Nanobody variants against a Mycobacteriales isochorismatase

The nanobody covers a mostly helical surface of its target, an isochorismatase from Mycobacteriales. Methionine and valine side chains form a hydrophobic patch there, with charged and polar residues alongside. All structures and binding effects described here are computational predictions, not experimental measurements.

The target sequence, which may be one domain of the protein: MSSTVDRARIVRDVAEVLSMRAEQLGDDTDLTDEGLDSVRLMMLVEQWRADGADADFAELAEEQTVNAWVEVLCSR

The starting nanobody: QLQLVESGGGLVQAGGSMRLSCAASGSFTRYLDGWHRQAPGKQRELVAAIYRSLQIYDDSVKGRFTISRDNTKNTVYLQMNSLKVEDTAVYYCARLVKGEPFTEYWGQGTQVTVSS

Co-folded model of the target and the binder:
């Protein structure tokens, strides 16, 4: 089965790497305030690339919110 | 159990070079290796990280430091060139291992002192 990187997947993966429940993540919450750092972002980027997403570390690092990442990853 | 052991630190003159090593025992699962440093009275900061083919560097060390990994030796390196007095710190290697929860493992640190 192929995996699709959509909003639900992004929220789930981010919550996991931050050790949070998915419902605790606001769509426009600055993820760095919730503990997202460069090393965790690197792991997310690789995971999403492995599943076929056009994920780029520098691009995702520019604005680190669920909404911004959905726009970058899901509009392409 | 994962253990990380740093080596290679010491005293070096400004402008000089030094290579740090971090030998890991144990896991070959999904993980990211990084080098951090902490100067007296300051917060620990990321210097460089490597994950598969991706590498990132703090702006203050770009062009001078290089992170690399030898998977056959389960060892990560930090090559430090053009050292400055400002690079003086305790250097820690760390490994972030994917899991539930994600777990960070840290070495004990190695002192790097850059003299003018």
């Amino acid at each position: 089965m192929s995996s699709t990187v959509d909003r639900a997947r992004i929220v789930r993966d981010v919550a996991e790497v931050l050790s949070m429940r998915a419902e605790q993540l606001g769509d426009d919450t600055d993820l760095t305030d919730e503990g997202l750092d460069s090393v965790r972002l690197m792991m997310l980027v690789e995971q999403w690339r492995a599943d076929g997403a056009d994920a780029d570390f520098a691009e995702l690092a520019e604005e680190q919110t669920v909404n911004a990442w959905v726009e970058v990853l899901c509009s392409r | 159990q994962l253990q990380l052991v740093e080596s290679g630190g010491g005293l070096v003159q400004a402008g000089g070079s030094m290579r740090l090593s971090c030998a890991a025992s144990g896991s070959f699962t999904r993980y990211l290796d990084g080098w951090h440093r902490q100067a007296p009275g300051k917060q620990r900061e990321l210097v460089a990280a490597i994950y598969r083919s991706l590498q990132i560097y703090d702006d203050s060390v770009k062009g001078r430091f290089t992170i690399s990994r030898d998977n056959t030796k389960n060892t990560v390196y930090l090559q430090m060139n053009s050292l400055k007095v400002e690079d003086t710190a305790v250097y820690y290697c760390a490994r972030l291992v994917k899991g539930e929860p994600f777990t960070e493992y840290w070495g004990q640190g190695t002192q790097v002192t850059v003299s003018s």

Residues are numbered sequentially along each chain, not by an antibody scheme, and CDR1 to CDR3 are the binder's variable loops. Each variant is made from and compared with the baseline, the best design so far.

1. Binder Phe102, in CDR3, rests against target Glu16, Val17 and Met43. In predicted binding, is mutating phenylalanine 102 to tyrosine an improvement or a regression over the starting design? An improvement, and Tyr102 enters the baseline. Tyrosine keeps the aromatic ring and touches the same residues. Its added hydroxyl may suit the polar edge of the patch, though the contacts at this stage do not explain the gain.

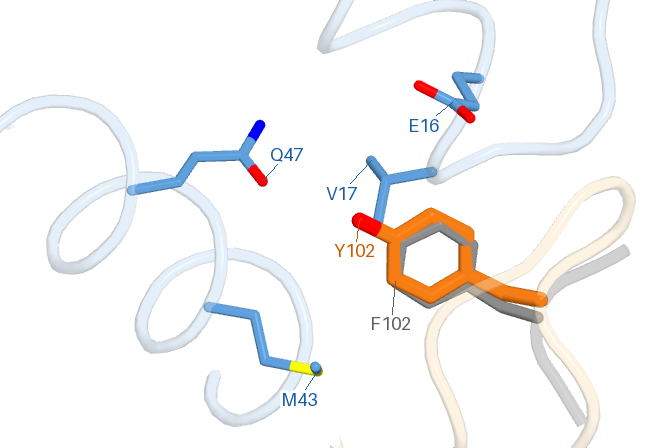
Phenylalanine 102 to tyrosine, with the old side chain in gray, the new one in orange, and target Glu16, Val17, Met43 and Gln47 in blue. The close-ups each come from a single predicted structure, whose polar contacts are dashed; the text follows the consensus of the predictions, so the two can differ.

2. The binder's Tyr102 now lies against target Glu16, Val17 and Met43. Which is predicted to bind more tightly, a variant with tyrosine 102 mutated to valine or the baseline? The baseline, by a wide margin. The variant cannot be placed reliably on the target. Valine is hydrophobic but probably too short to span the surface that the ring covers.

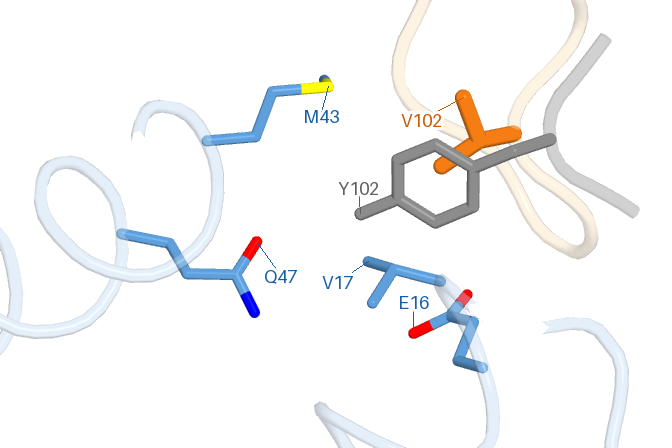
Tyrosine 102 to valine, with target Glu16, Val17, Met43 and Gln47.

3. Binder Leu96, in CDR3, nestles against target Val39, Arg40 and Met43. Is leucine 96 to aspartate predicted to be affinity-enhancing, affinity-reducing or neutral? Strongly affinity-reducing, so leucine stays. No dependable bound arrangement emerges. Aspartate could in principle pair with Arg40, but burying a charge beside valine and methionine likely costs more than that would return.

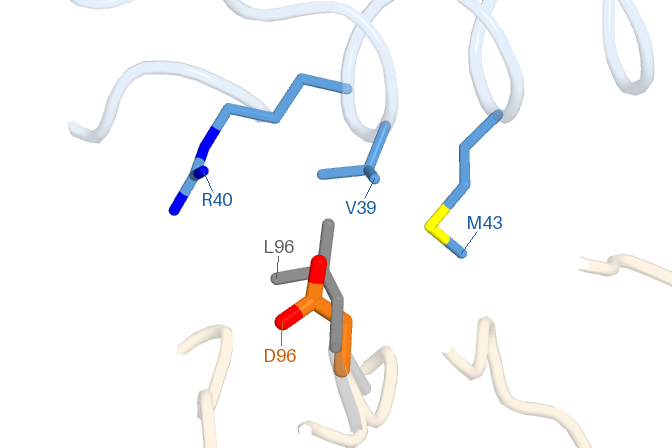
Leucine 96 to aspartate, overlaid on the baseline pose, with target Val39, Arg40 and Met43.

4. Binder Ile50, in CDR2, only grazes target Met42. Does mutating isoleucine 50 to asparagine improve or worsen modelled binding? Neither; it performs on par, and the baseline keeps isoleucine. Asparagine makes the same glancing contact, which suggests that this side chain contributes little to the interface.

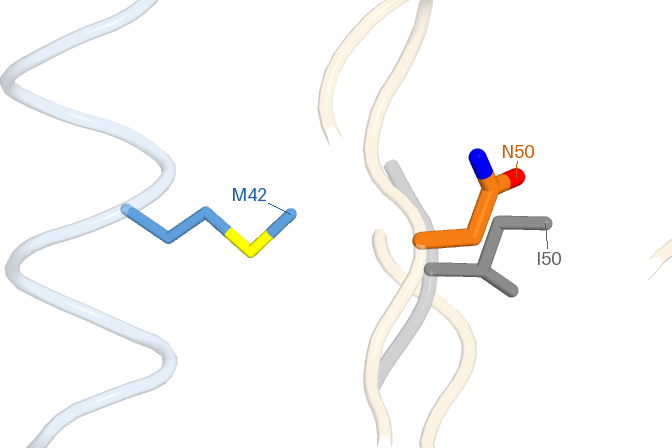
Isoleucine 50 to asparagine, with target Met42.

5. Mutating tyrosine 102 to arginine replaces the binder ring that meets target Glu16, Val17 and Met43. Which is expected to hold the target more tightly, this variant or the baseline? The baseline, by far. The variant's position on the target is uncertain. A positive charge might seem to suit Glu16, but a flexible, charged chain is probably a poor substitute for a flat ring over Val17 and Met43.

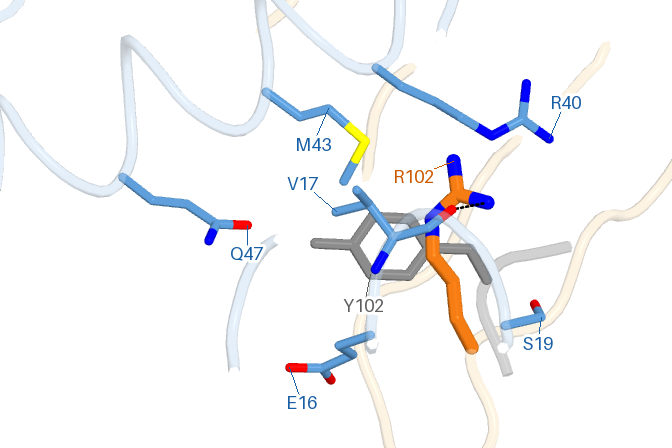
Tyrosine 102 to arginine, with target Glu16, Val17, Ser19, Arg40, Met43 and Gln47.

6. Binder Glu104, in CDR3, forms a salt bridge with target Arg40 while sitting near the like charge of target Asp37. Does glutamate 104 to proline raise predicted affinity, lower it or leave it unchanged? It lowers it sharply, and glutamate is retained. The modelled complex is unreliable. Proline removes any repulsion from Asp37, but it also gives up the salt bridge and constrains the backbone, either of which could explain the loss.

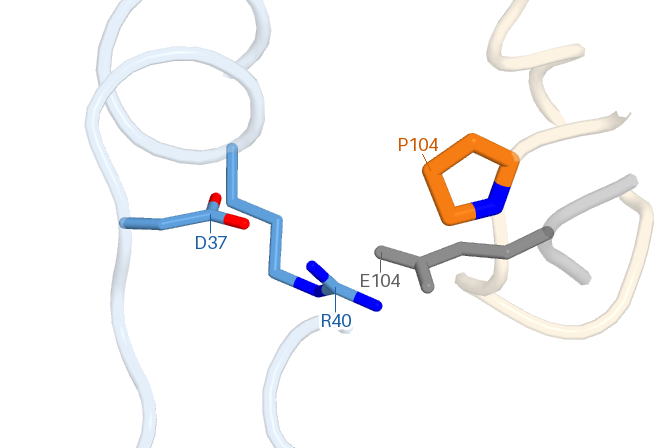
Glutamate 104 to proline, with target Asp37 and Arg40.

7. In the binder's CDR2, Leu54 leans on target Glu46, and Gln55 brushes target Met42. Are leucine 54 to methionine and glutamine 55 to isoleucine, made together, an improvement or a regression in computed binding? An improvement, and both are carried forward. Met54 reaches target Met42 and Val45 as well as Glu46, while Ile55 remains marginal. Binder Ala49 also settles against Met42. Methionine's longer, flexible chain may fit the helix better, but neither mutation is tested alone, so the credit belongs to the pair.

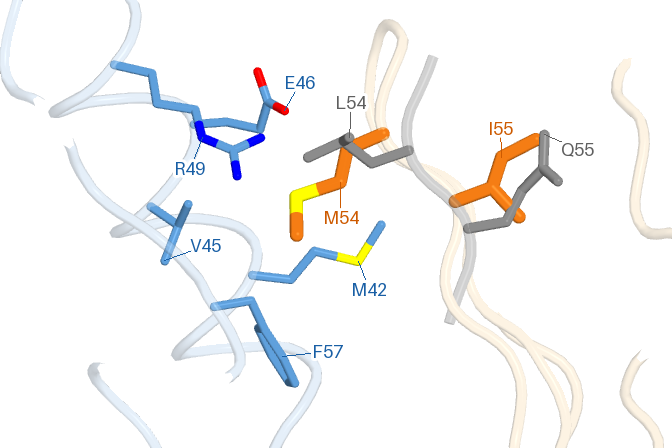
Leucine 54 to methionine and glutamine 55 to isoleucine, with target Met42, Val45, Glu46, Arg49 and Phe57.

8. Binder Glu100, in CDR3, sits close to another negative charge, target Glu16. With glutamate 100 mutated to asparagine, is the variant or the baseline predicted to bind more tightly? The baseline, and the gap is large. The variant finds no well-defined placement. Removing a repulsion would ordinarily help, so the contacts do not explain this result.

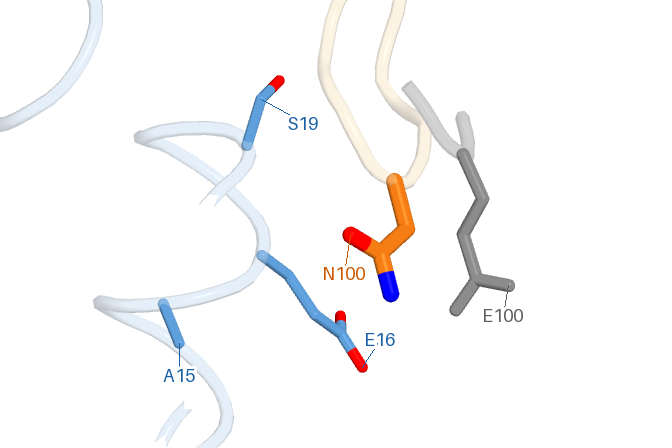
Glutamate 100 to asparagine, overlaid on the baseline pose, with target Ala15, Glu16 and Ser19.

9. Binder Ala49 touches target Met42, and binder Leu96 meets target Val39, Arg40 and Met43. Is combining alanine 49 to tyrosine with leucine 96 to tryptophan predicted to enhance affinity, reduce it or be neutral? It reduces it greatly, and neither mutation is kept. No trustworthy binding geometry results. The bulky rings may overcrowd a close-fitting interface, though either one alone could be responsible.

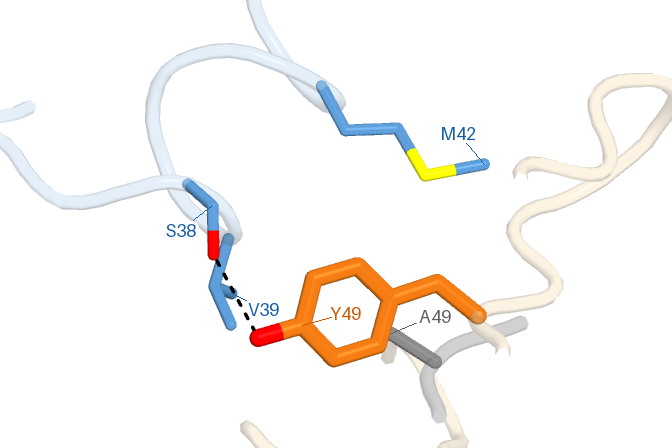
Alanine 49 to tyrosine, with target Ser38, Val39 and Met42.

10. In the current baseline, binder Tyr102 hydrogen-bonds to target Gln47 besides covering Glu16, Val17 and Met43. Is tyrosine 102 to isoleucine a step forward or back in predicted binding? A long step back, so tyrosine stays. Ile102 still touches Val17 and Met43 but loses Glu16 and the hydrogen bond, and binder Leu96 loses its contact with target Arg40. Hydrophobic character alone seems insufficient here without the ring's reach.

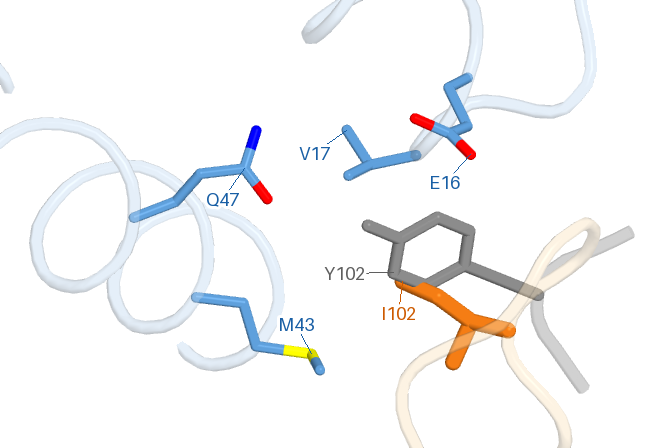
Tyrosine 102 to isoleucine, with target Glu16, Val17, Met43 and Gln47.

11. Binder Leu32, in CDR1, sits on the hydrophobic patch of target Val39, Met42 and Met43. Which has the tighter modelled binding, the leucine 32 to isoleucine variant or the baseline? The baseline, by a great deal. How the variant would dock is unresolved. These side chains match in size, so shape is the likely cause: isoleucine branches closer to the backbone and may not fit the same space.

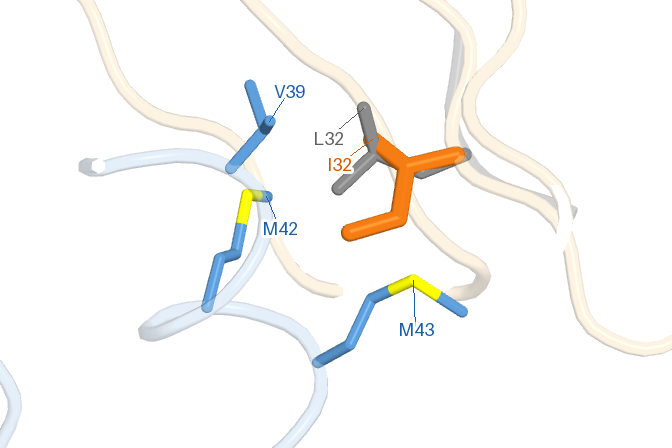
Leucine 32 to isoleucine, overlaid on the baseline pose, with target Val39, Met42 and Met43.

12. Binder Arg30, in CDR1, makes only faint contact with target Met43. Is arginine 30 to asparagine computed to be affinity-enhancing, affinity-reducing or neutral? Affinity-enhancing, and Asn30 joins the baseline. Its contact with Met43 is just as faint, so direct interactions do not account for the gain. A shorter, uncharged side chain might favor a useful loop shape.

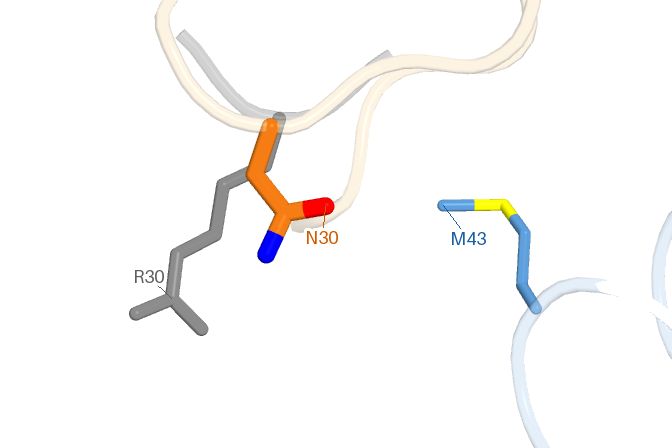
Arginine 30 to asparagine, with target Met43.

13. Binder Gly99, in CDR3, skims target Glu16. In predicted binding, is glycine 99 to tyrosine an improvement or a regression? A severe regression, and glycine remains. The binder sits differently on the target, and Tyr99 makes no consistent contact with it. The loop may need glycine's small size or its unusual backbone freedom.

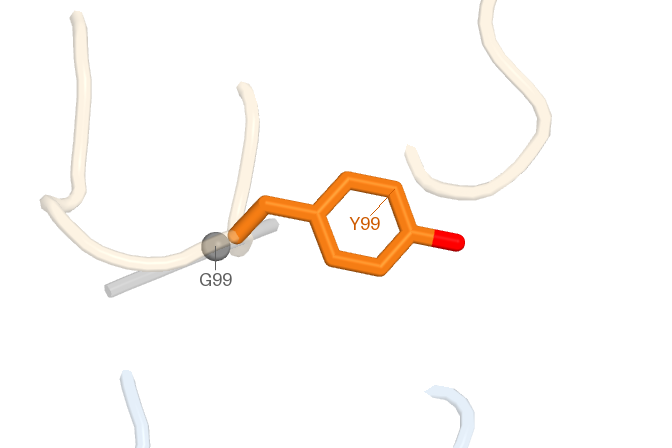
Glycine 99 to tyrosine, with the baseline binder overlaid on the variant's pose.

14. Binder Tyr51, in CDR2, lies along target Met42, Met43 and Glu46. Which is expected to bind more tightly, the tyrosine 51 to phenylalanine variant or the baseline? The baseline, by a large margin. The variant yields no convincing complex. Only the hydroxyl is removed, which points to a polar role for it, although the baseline contacts show no specific hydrogen bond to confirm this.

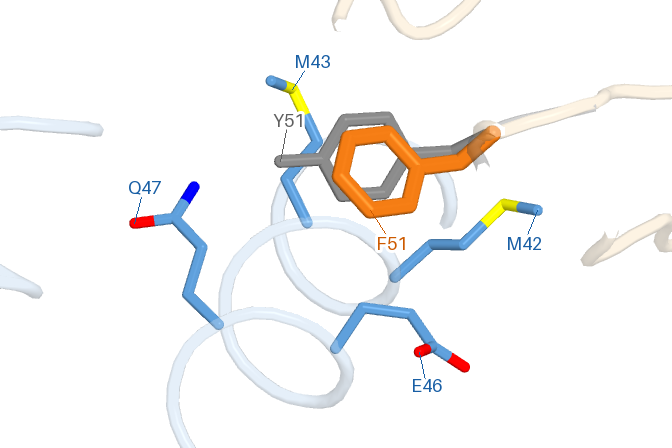
Tyrosine 51 to phenylalanine, overlaid on the baseline pose, with target Met42, Met43, Glu46 and Gln47.

15. Binder Tyr102 contacts target Glu16, Val17 and Met43 and hydrogen-bonds to Gln47. In a baseline that now carries Asn30, Met54 and Ile55, does tyrosine 102 to valine raise predicted affinity, lower it or leave it alone? It lowers it steeply again and is not kept. Of the tyrosine's partners, Val102 reaches only Val17. Binder Lys98 gains a salt bridge with target Glu16, which apparently cannot make up for the missing ring.

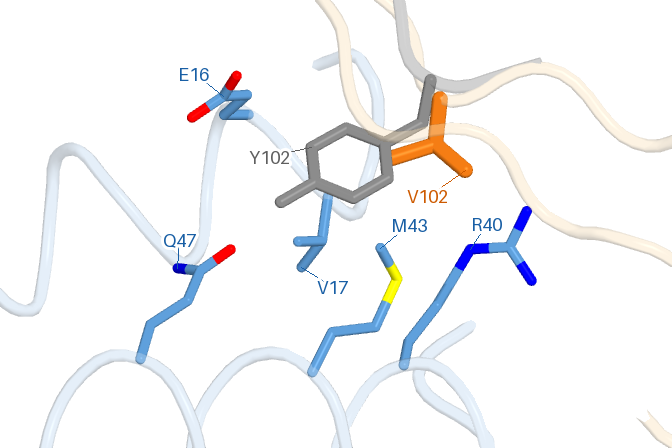
Tyrosine 102 to valine, with target Glu16, Val17, Arg40, Met43 and Gln47.

16. Binder Leu32 covers target Val39, Met42 and Met43, while binder Tyr102 engages target Glu16, Val17, Met43 and Gln47. Does pairing leucine 32 to phenylalanine with tyrosine 102 to isoleucine improve or worsen computed binding? It worsens it greatly, and the baseline stands. The variant has no clear seat on the target. Ile102 already causes a large predicted loss by itself, so the effect of Phe32 cannot be separated out.

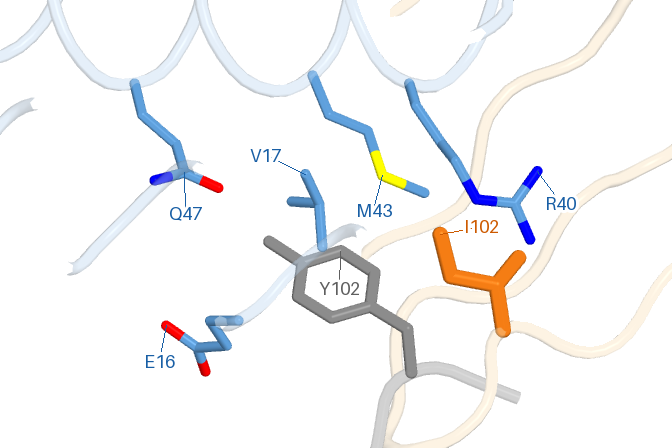
Tyrosine 102 to isoleucine, with target Glu16, Val17, Arg40, Met43 and Gln47.

The best design overall is variant 12, which combines phenylalanine 102 to tyrosine, leucine 54 to methionine, glutamine 55 to isoleucine and arginine 30 to asparagine. It ranks far above the start in predicted binding, and its interface is modelled with confidence.

Its sequence: QLQLVESGGGLVQAGGSMRLSCAASGSFTNYLDGWHRQAPGKQRELVAAIYRSMIIYDDSVKGRFTISRDNTKNTVYLQMNSLKVEDTAVYYCARLVKGEPYTEYWGQGTQVTVSS

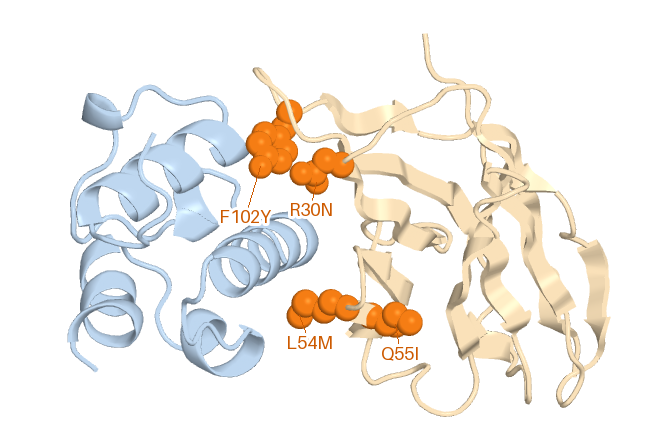
The whole final complex, with the target in pale blue, the binder in pale orange and the side chains that differ from the start as orange spheres.

The predictions favor a binder that covers target Val39, Met42 and Met43 with closely fitting hydrophobic side chains. Binder Leu32, Tyr51 and Leu96 form this core, supported by Ala49, Ile56 and framework Leu46. Binder position 102 calls for an aromatic ring, preferably tyrosine, which spans target Glu16, Val17 and Met43 and can hydrogen-bond to Gln47.

Around that core, the predictions favor binder Asn30 and the pair of Met54 and Ile55, with Met54 touching target Met42, Glu46 and Phe57 in the final model. That model also keeps polar links from binder Glu104 to target Arg40 and from binder Lys98 to target Gln47.

In the binder, the predictions argue against valine, isoleucine or arginine at 102, aspartate at 96, proline at 104, and large rings at 49 and 96 together. Even conservative swaps, isoleucine at 32 and phenylalanine at 51, fare badly. Gly99 and Glu100 are also best kept, although their direct contacts give little sign of their value.